A phenylalanine flanked by leucines and an isoleucine marks a hydrophobic patch on the helices of this target, an XRE family transcriptional regulator from Staphylococcus (possibly one domain of it). The binder is a nanobody. Nothing here has been assayed: all structures and effects on binding are model predictions.

Target sequence: MEYRNLENLKETLLEHAQELLKGLRNSEYTVQEISESSGIHQQQIYAYKDNRRNINNARFETLIKFENAYIYINNKQN

Starting nanobody: EVQLVESGGGLVQAGGSLGLSCSASGLTGPIFAMGWYRQAPGKQREFVARILTSGYTKYADTVKGRFTISRDNAKNTVYLQMNSLKPEDTAVYYCSSVDISPNEYWGQGTLVTVSS

The two are predicted to dock like this:
């Protein structure tokens, strides 16, 4: 039961990070914007954007940081 | 020790409303997410709603438009406002939380009974 909750949460965070990276690859926003809103260094964000790092292997803490950027971007579009 | 305490459960007629709350205490680190699950007799526990510290919310399809999750950061408390209740919403409702480690925590549950 407990691992199902955490597993479900991680799936949601991963989906959001993947959506964020897709938008980044489509130039919907800049690496700088994502770096500032997530706290992830631009070098790491470029690595995920360019598939040099696999987002599916990201630690939970990294997914949390991407979620901050995801929320920022969605709020900015309002 | 981290404790989650639910309150607000009870008996309500179909079409009615009920508010649940859940308070977290004994925290050893920052909470990232809080949420609600429910379990009807003889059924599997299912996701109801979740809210992140950022304010992002997610709902199960079966409750969208009827239930609203919210939080009070100062009190480490999450709320679930349940409107337009149906007999199918009858269940024990469990509060959950996830910290940044991550660690999961669960409350003991509060019973909601919706009569026709």
């Amino acid at each position: 039961m407990e691992y199902r909750n955490l597993e479900n949460l991680k799936e949601t965070l991963l989906e959001h990070a993947q959506e964020l990276l897709k938008g980044l690859r489509n130039s919907e926003y800049t690496v700088q914007e994502i770096s500032e809103s997530s706290g992830i260094h631009q070098q790491q964000i470029y690595a995920y954007k360019d598939n040099r790092r696999n987002i599916n292997n990201a630690r939970f803490e990294t997914l949390i940081k991407f979620e901050n950027a995801y929320i920022y971007i969605n709020n900015k579009q309002n | 020790e981290v404790q989650l305490v639910e309150s607000g459960g009870g008996l309500v007629q179909a079409g009615g409303s009920l508010g649940l709350s859940c308070s977290a205490s004994g925290l050893t680190g920052p909470i990232f997410a809080m949420g609600w699950y429910r379990q009807a007799p003889g059924k599997q526990r299912e996701f109801v709603a979740r809210i992140l510290t950022s304010g992002y919310t997610k709902y199960a399809d079966t409750v969208k438009g009827r239930f609203t999750i919210s939080r009070d950061n100062a009190k480490n408390t999450v709320y679930l406002q349940m409107n337009s209740l149906k007999p199918e919403d009858t269940a024990v409702y469990y509060c959950s939380s996830v910290d940044i480690s991550p660690n999961e925590y669960w409350g003991q549950g509060t019973l909601v009974t919706v009569s026709s």

Numbering is sequential along each chain, not by an antibody scheme. The patch comprises the target's F60, L6, L9, L13 and I64, with polar N5, K10, T12 and E67 nearby. Substitutions are always in the binder, and each variant is compared with the parent sequence, the best design up to that point.

## Variant 1: L52H

L52H is predicted to have essentially no effect on binding. In CDR2, leucine touches the target's E67, whereas histidine meets L9. Binder R50 gains a hydrogen bond to target T12, but binder F32 loses target F60. These changes may cancel, and leucine stays.

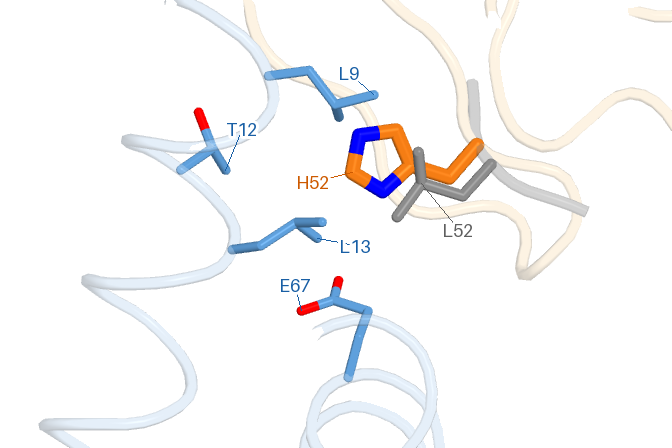
L52H near target L9, T12, L13 and E67, with the old side chain gray, the new one orange and target residues blue. Only one of the repeated predictions is pictured each time, with dashes for its possible hydrogen bonds; some don't hold up in repeat predictions, and the text doesn't count them.

## Variant 2: F32V

Carrying F32V, the binder forms a far stronger modelled interaction than the parent sequence. The CDR1 phenylalanine spans target L9, L13, F60 and I64; valine keeps only F60 and I64. Binder L52 now reaches L9 and binder S54 hydrogen-bonds to E67, although binder Y56 loses its hydrogen bond to H16. The smaller side chain may let CDR2 settle closer. F32V is carried forward.

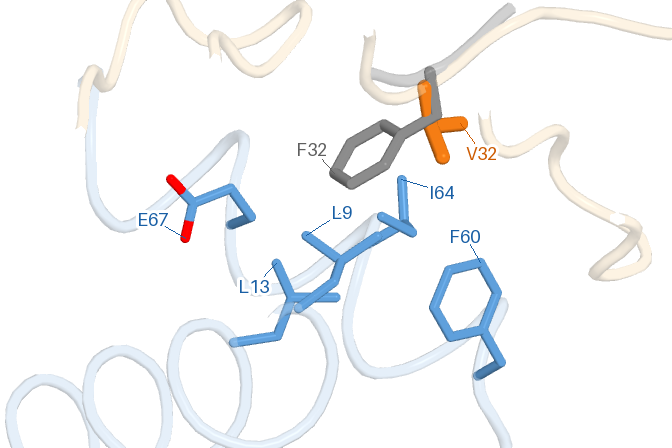
F32V with target L9, L13, F60, I64 and E67.

## Variant 3: A33L

With A33L, the binder is expected to bind much less tightly. The CDR1 alanine rests against target L9, and the leucine variant cannot be placed reliably, perhaps for lack of room. Alanine stays.

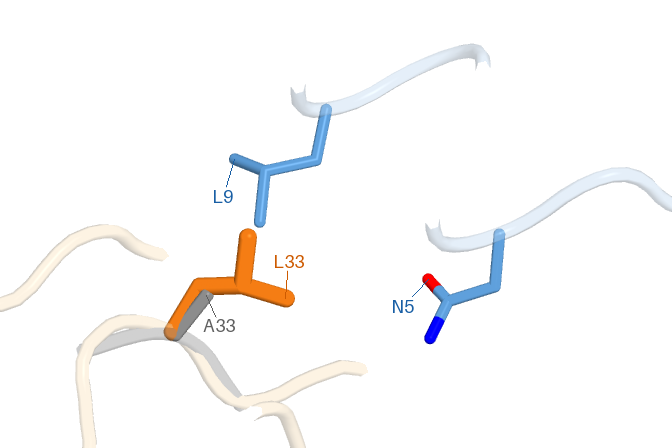
A33L overlaid on the earlier design's pose, with target N5 and L9.

## Variant 4: P102R

Checked in silico, P102R looks like a downgrade. The CDR3 proline contacts target L6 and F60. Arginine keeps only F60 and brings a positive charge near the target's K10, a likely repulsion. Binder R50 also loses a hydrogen bond to target N5. Proline stays.

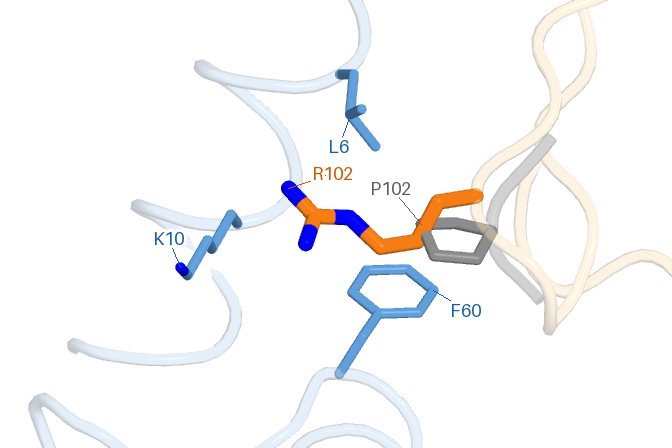
P102R with target L6, K10 and F60.

## Variant 5: V32F and I100T

With V32F and I100T, the binder may well bind less avidly, according to the model. Phenylalanine recovers target L9 and L13, while binder L52 loses L9. In CDR3, threonine keeps target I64 but gives up E61. The result fits the earlier preference for valine, though threonine's share is unknown. Neither is kept.

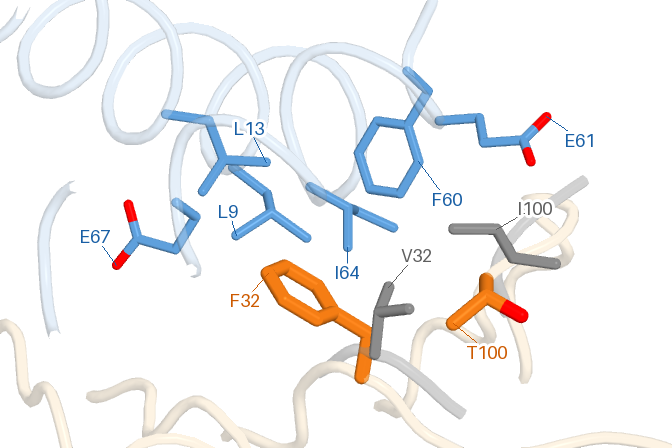
V32F and I100T with target L9, L13, F60, E61, I64 and E67.

## Variant 6: V98I

Computed binding strength for the V98I variant is higher than for the parent sequence. This CDR3 valine touches target L9 and F60, and isoleucine adds N5 and L6. Binder S96 also gains a hydrogen bond to N5. The extra carbon probably fills space along the helix, and V98I is carried forward.

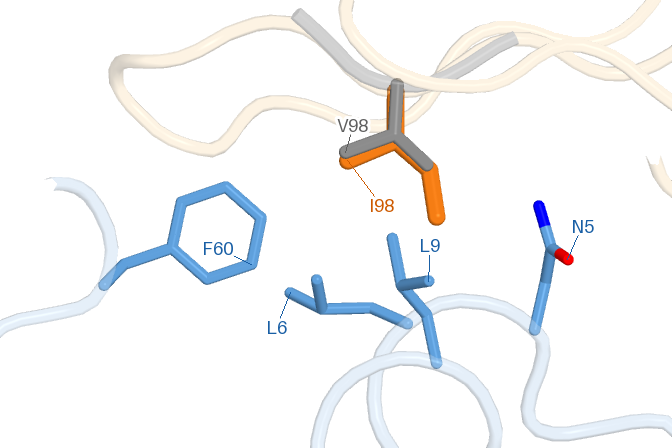
V98I with target N5, L6, L9 and F60.

## Variant 7: I98V and P102T

I98V with P102T greatly weakens predicted binding. Valine surrenders target N5 and L6, and binder Y56 loses target I71. Threonine retains proline's contacts with L6 and F60. The drop seems larger than undoing V98I would explain, so losing proline's rigidity may contribute. Both are discarded.

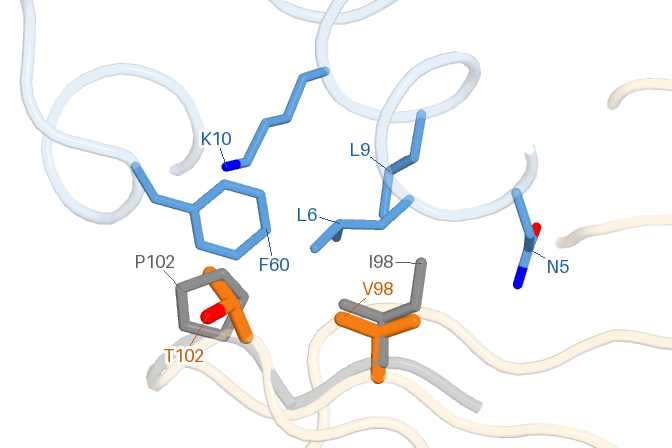
I98V and P102T with target N5, L6, L9, K10 and F60.

## Variant 8: I98M and I100V

Carrying I98M and I100V, the binder forms a far weaker predicted interaction. The two isoleucines cover target N5, L6, L9, F60, E61 and I64. With a flexible methionine and a shorter valine, no dependable binding geometry emerges, and either could be responsible. Both isoleucines stay.

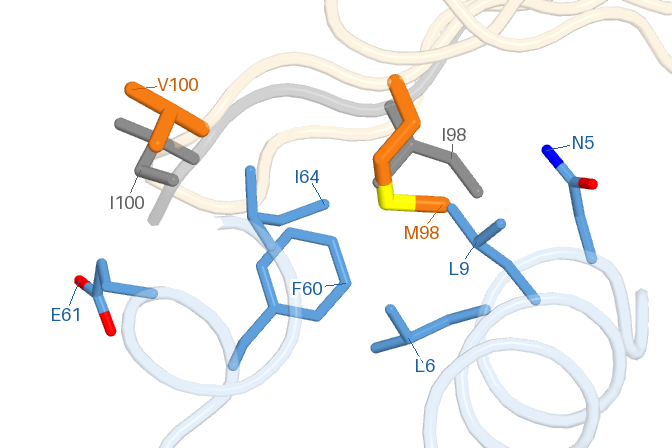
I98M and I100V with target N5, L6, L9, F60, E61 and I64.

## Variant 9: R50F and Y56R

With R50F and Y56R in CDR2, the modelled binder holds the target much less tightly. Phenylalanine trades arginine's hydrogen bond to target N5 for contact with N8, L9 and T12. Arginine at 56 hydrogen-bonds to target Y70 but abandons tyrosine's contacts with T12, H16 and I71. The binder shifts, its L52 leaving L9 and its I100 leaving E61. Neither substitution is kept.

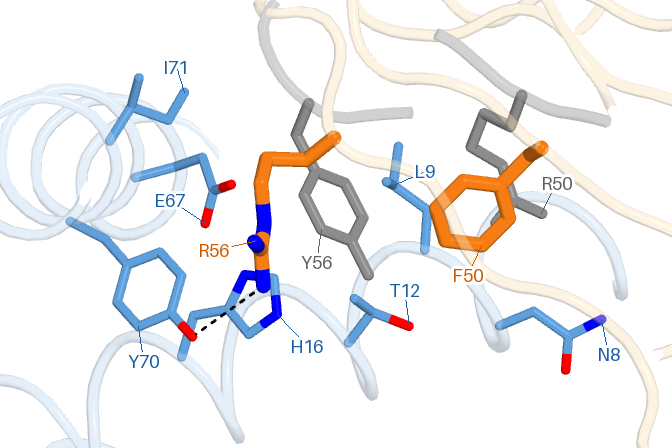
R50F and Y56R with target N8, L9, T12, H16, E67, Y70 and I71.

## Variant 10: Y56E

In silico, Y56E looks like a step down. Of target T12, H16 and I71, glutamate retains only H16. The binder moves, and its R50 switches hydrogen-bond partner from N5 to T12. A broad ring probably bridges these helices better than a flexible, charged chain. Tyrosine stays.

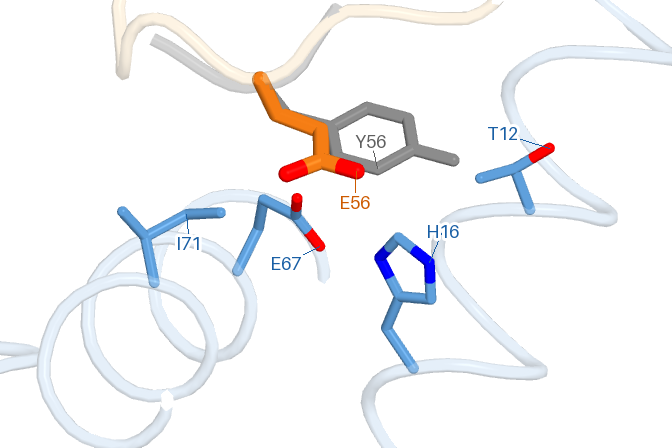
Y56E with target T12, H16, E67 and I71.

## Variant 11: L52H and P102E

With L52H and P102E, the binder is predicted to bind more avidly. Histidine keeps target L9 and E67, adds T12 and hydrogen-bonds to E67. Glutamate preserves contact with target L6 and F60 and forms a salt bridge with K10. Binder R50 moves its hydrogen bond from N5 to T12. L52H alone was neutral in an earlier background, which hints at glutamate's role without isolating it. Both are carried forward.

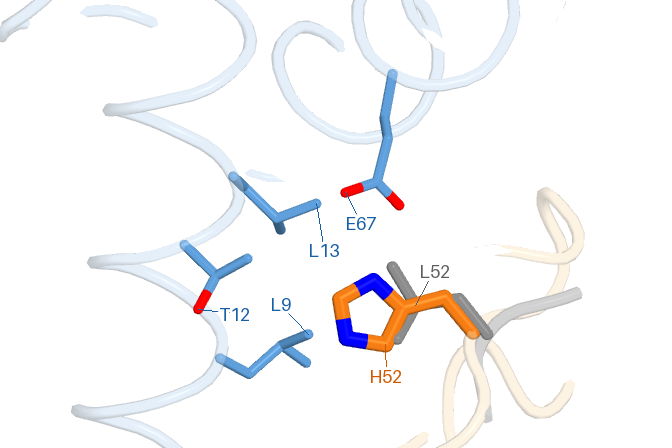
L52H with target L9, T12, L13 and E67.

## Variant 12: H52L and I100T

Predicted binding strength for the H52L and I100T variant is far lower than for the parent sequence. Leucine loses target T12 and the hydrogen bond to E67. Threonine leaves target E61 and only grazes F60. Binder E104 and W106 also lose contact with L6 and N5, respectively. The cost cannot be divided between the substitutions, and both are dropped.

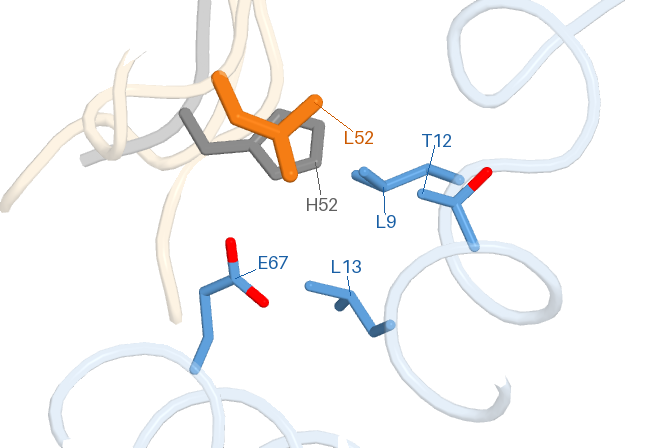
H52L with target L9, T12, L13 and E67.

## Variant 13: I98L and I100S

I98L with I100S sharply weakens computed binding. The isoleucines touch target N5, L6, L9 and E61, and their replacements yield no trustworthy complex. Leucine branches differently and serine is small and polar, so either might unsettle CDR3. The parent sequence stands.

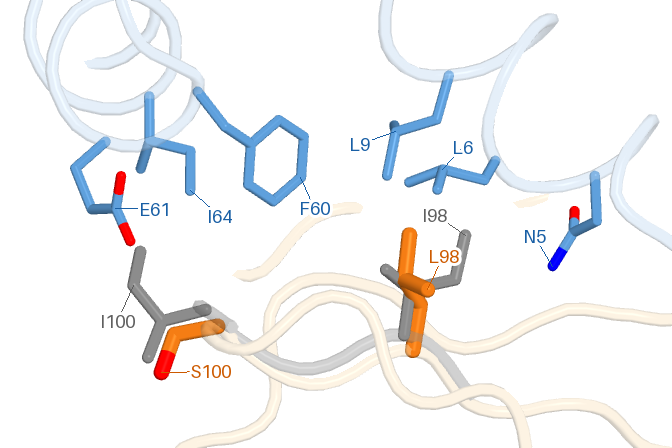
I98L and I100S with target N5, L6, L9, F60, E61 and I64.

## Variant 14: E102D

Carrying E102D, the binder forms a much weaker modelled interaction, with no reliable placement. Glutamate lies along target L6 and F60 while pairing with K10. Proline managed without that salt bridge, so the shorter aspartate may additionally hold its charge too near the hydrophobic patch. Glutamate stays.

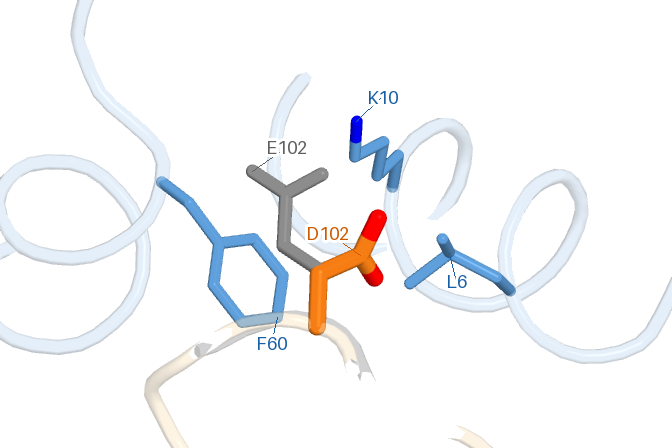
E102D overlaid on the earlier design's pose, with target L6, K10 and F60.

## Variant 15: S96L

With S96L, the binder is expected to bind about as tightly. At the base of CDR3, leucine replaces serine's hydrogen bond to target N5 with simple contact. Binder R50, E104 and W106 each lose a contact, so the contacts do not readily explain the tie. Serine stays.

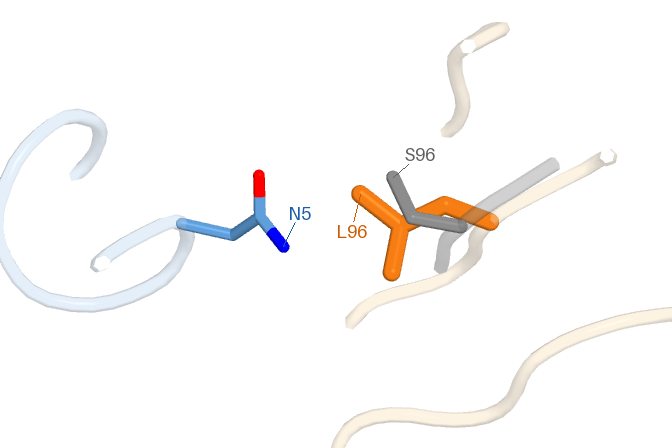
S96L with target N5.

## Variant 16: I98N

Checked in silico, I98N looks like a major downgrade. Isoleucine sits against target N5, L6 and L9, whereas the asparagine variant finds no convincing fit. A polar amide is probably costly to bury beside two leucines. Isoleucine stays.

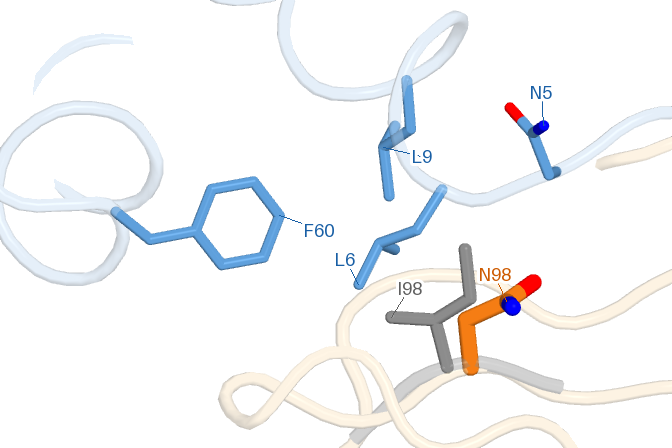
I98N with target N5, L6, L9 and F60.

## Variant 17: R50G

With R50G, the model suggests far less avid binding. Arginine lies against target L9 and hydrogen-bonds to T12. Glycine can do neither and may loosen the binder's strand; the complex is no longer confidently modelled. Arginine stays.

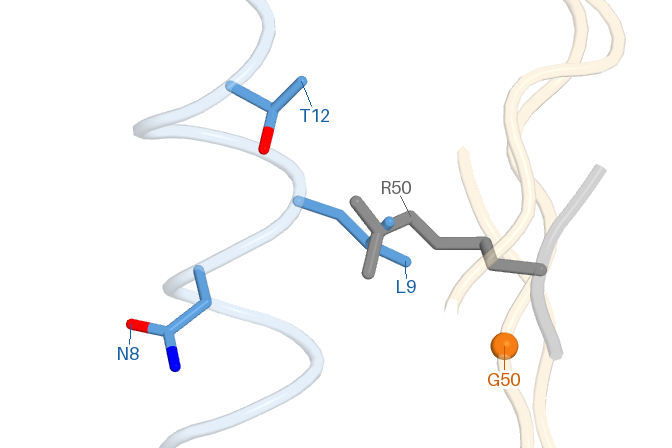
R50G with target N8, L9 and T12.

## Variant 18: H52Y

Computed binding strength for the H52Y variant is far below that of the parent sequence. Tyrosine keeps target L9, reaches L13 and hydrogen-bonds to T12, but loses E67 entirely. Binder K58 also bonds to T12, while binder R50 leaves L9 and T12 for N5. The larger ring may displace arginine. Histidine stays.

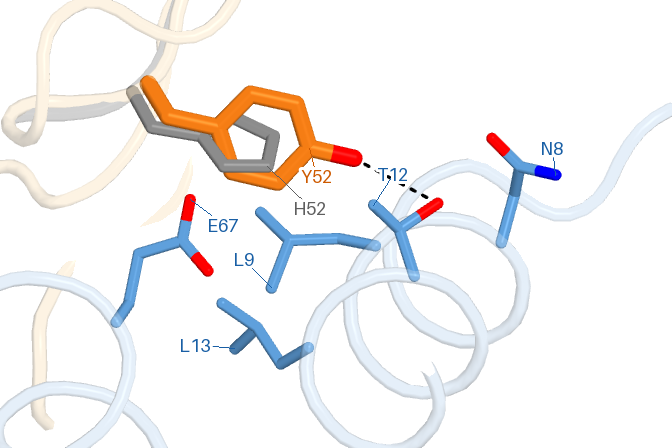
H52Y with target N8, L9, T12, L13 and E67.

## What the predictions favor

The best design carries F32V, L52H, V98I and P102E. Its interface is confidently modelled, and its predicted binding is far stronger than that of the starting nanobody.

Final sequence: EVQLVESGGGLVQAGGSLGLSCSASGLTGPIVAMGWYRQAPGKQREFVARIHTSGYTKYADTVKGRFTISRDNAKNTVYLQMNSLKPEDTAVYYCSSIDISENEYWGQGTLVTVSS

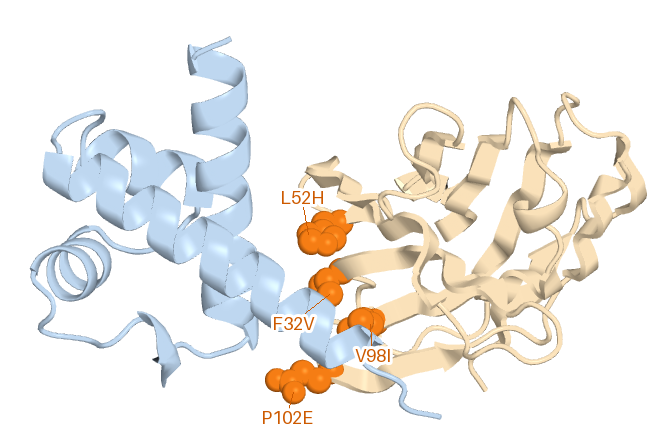
The final complex, target pale blue and binder pale orange, with side chains that differ from the start as orange spheres.

Against the target's hydrophobic patch, the predictions favor compact nonpolar binder residues: valine at 32 for F60 and I64, alanine at 33 for L9, and isoleucine at 98 for L6 and L9. Isoleucine remains at 100, although it is never replaced alone.

Around the edge, they favor side chains that combine surface contact with polar pairing: binder R50 with target T12, H52 with E67, and E102 with K10. Binder Y56 spans target T12, H16 and I71, while position 96 tolerates serine or leucine.

The predictions disfavor extra bulk at 32 and 33, tyrosine at 52, asparagine at 98, glycine at 50, glutamate at 56, and arginine or aspartate at 102. Fit appears to matter more than size.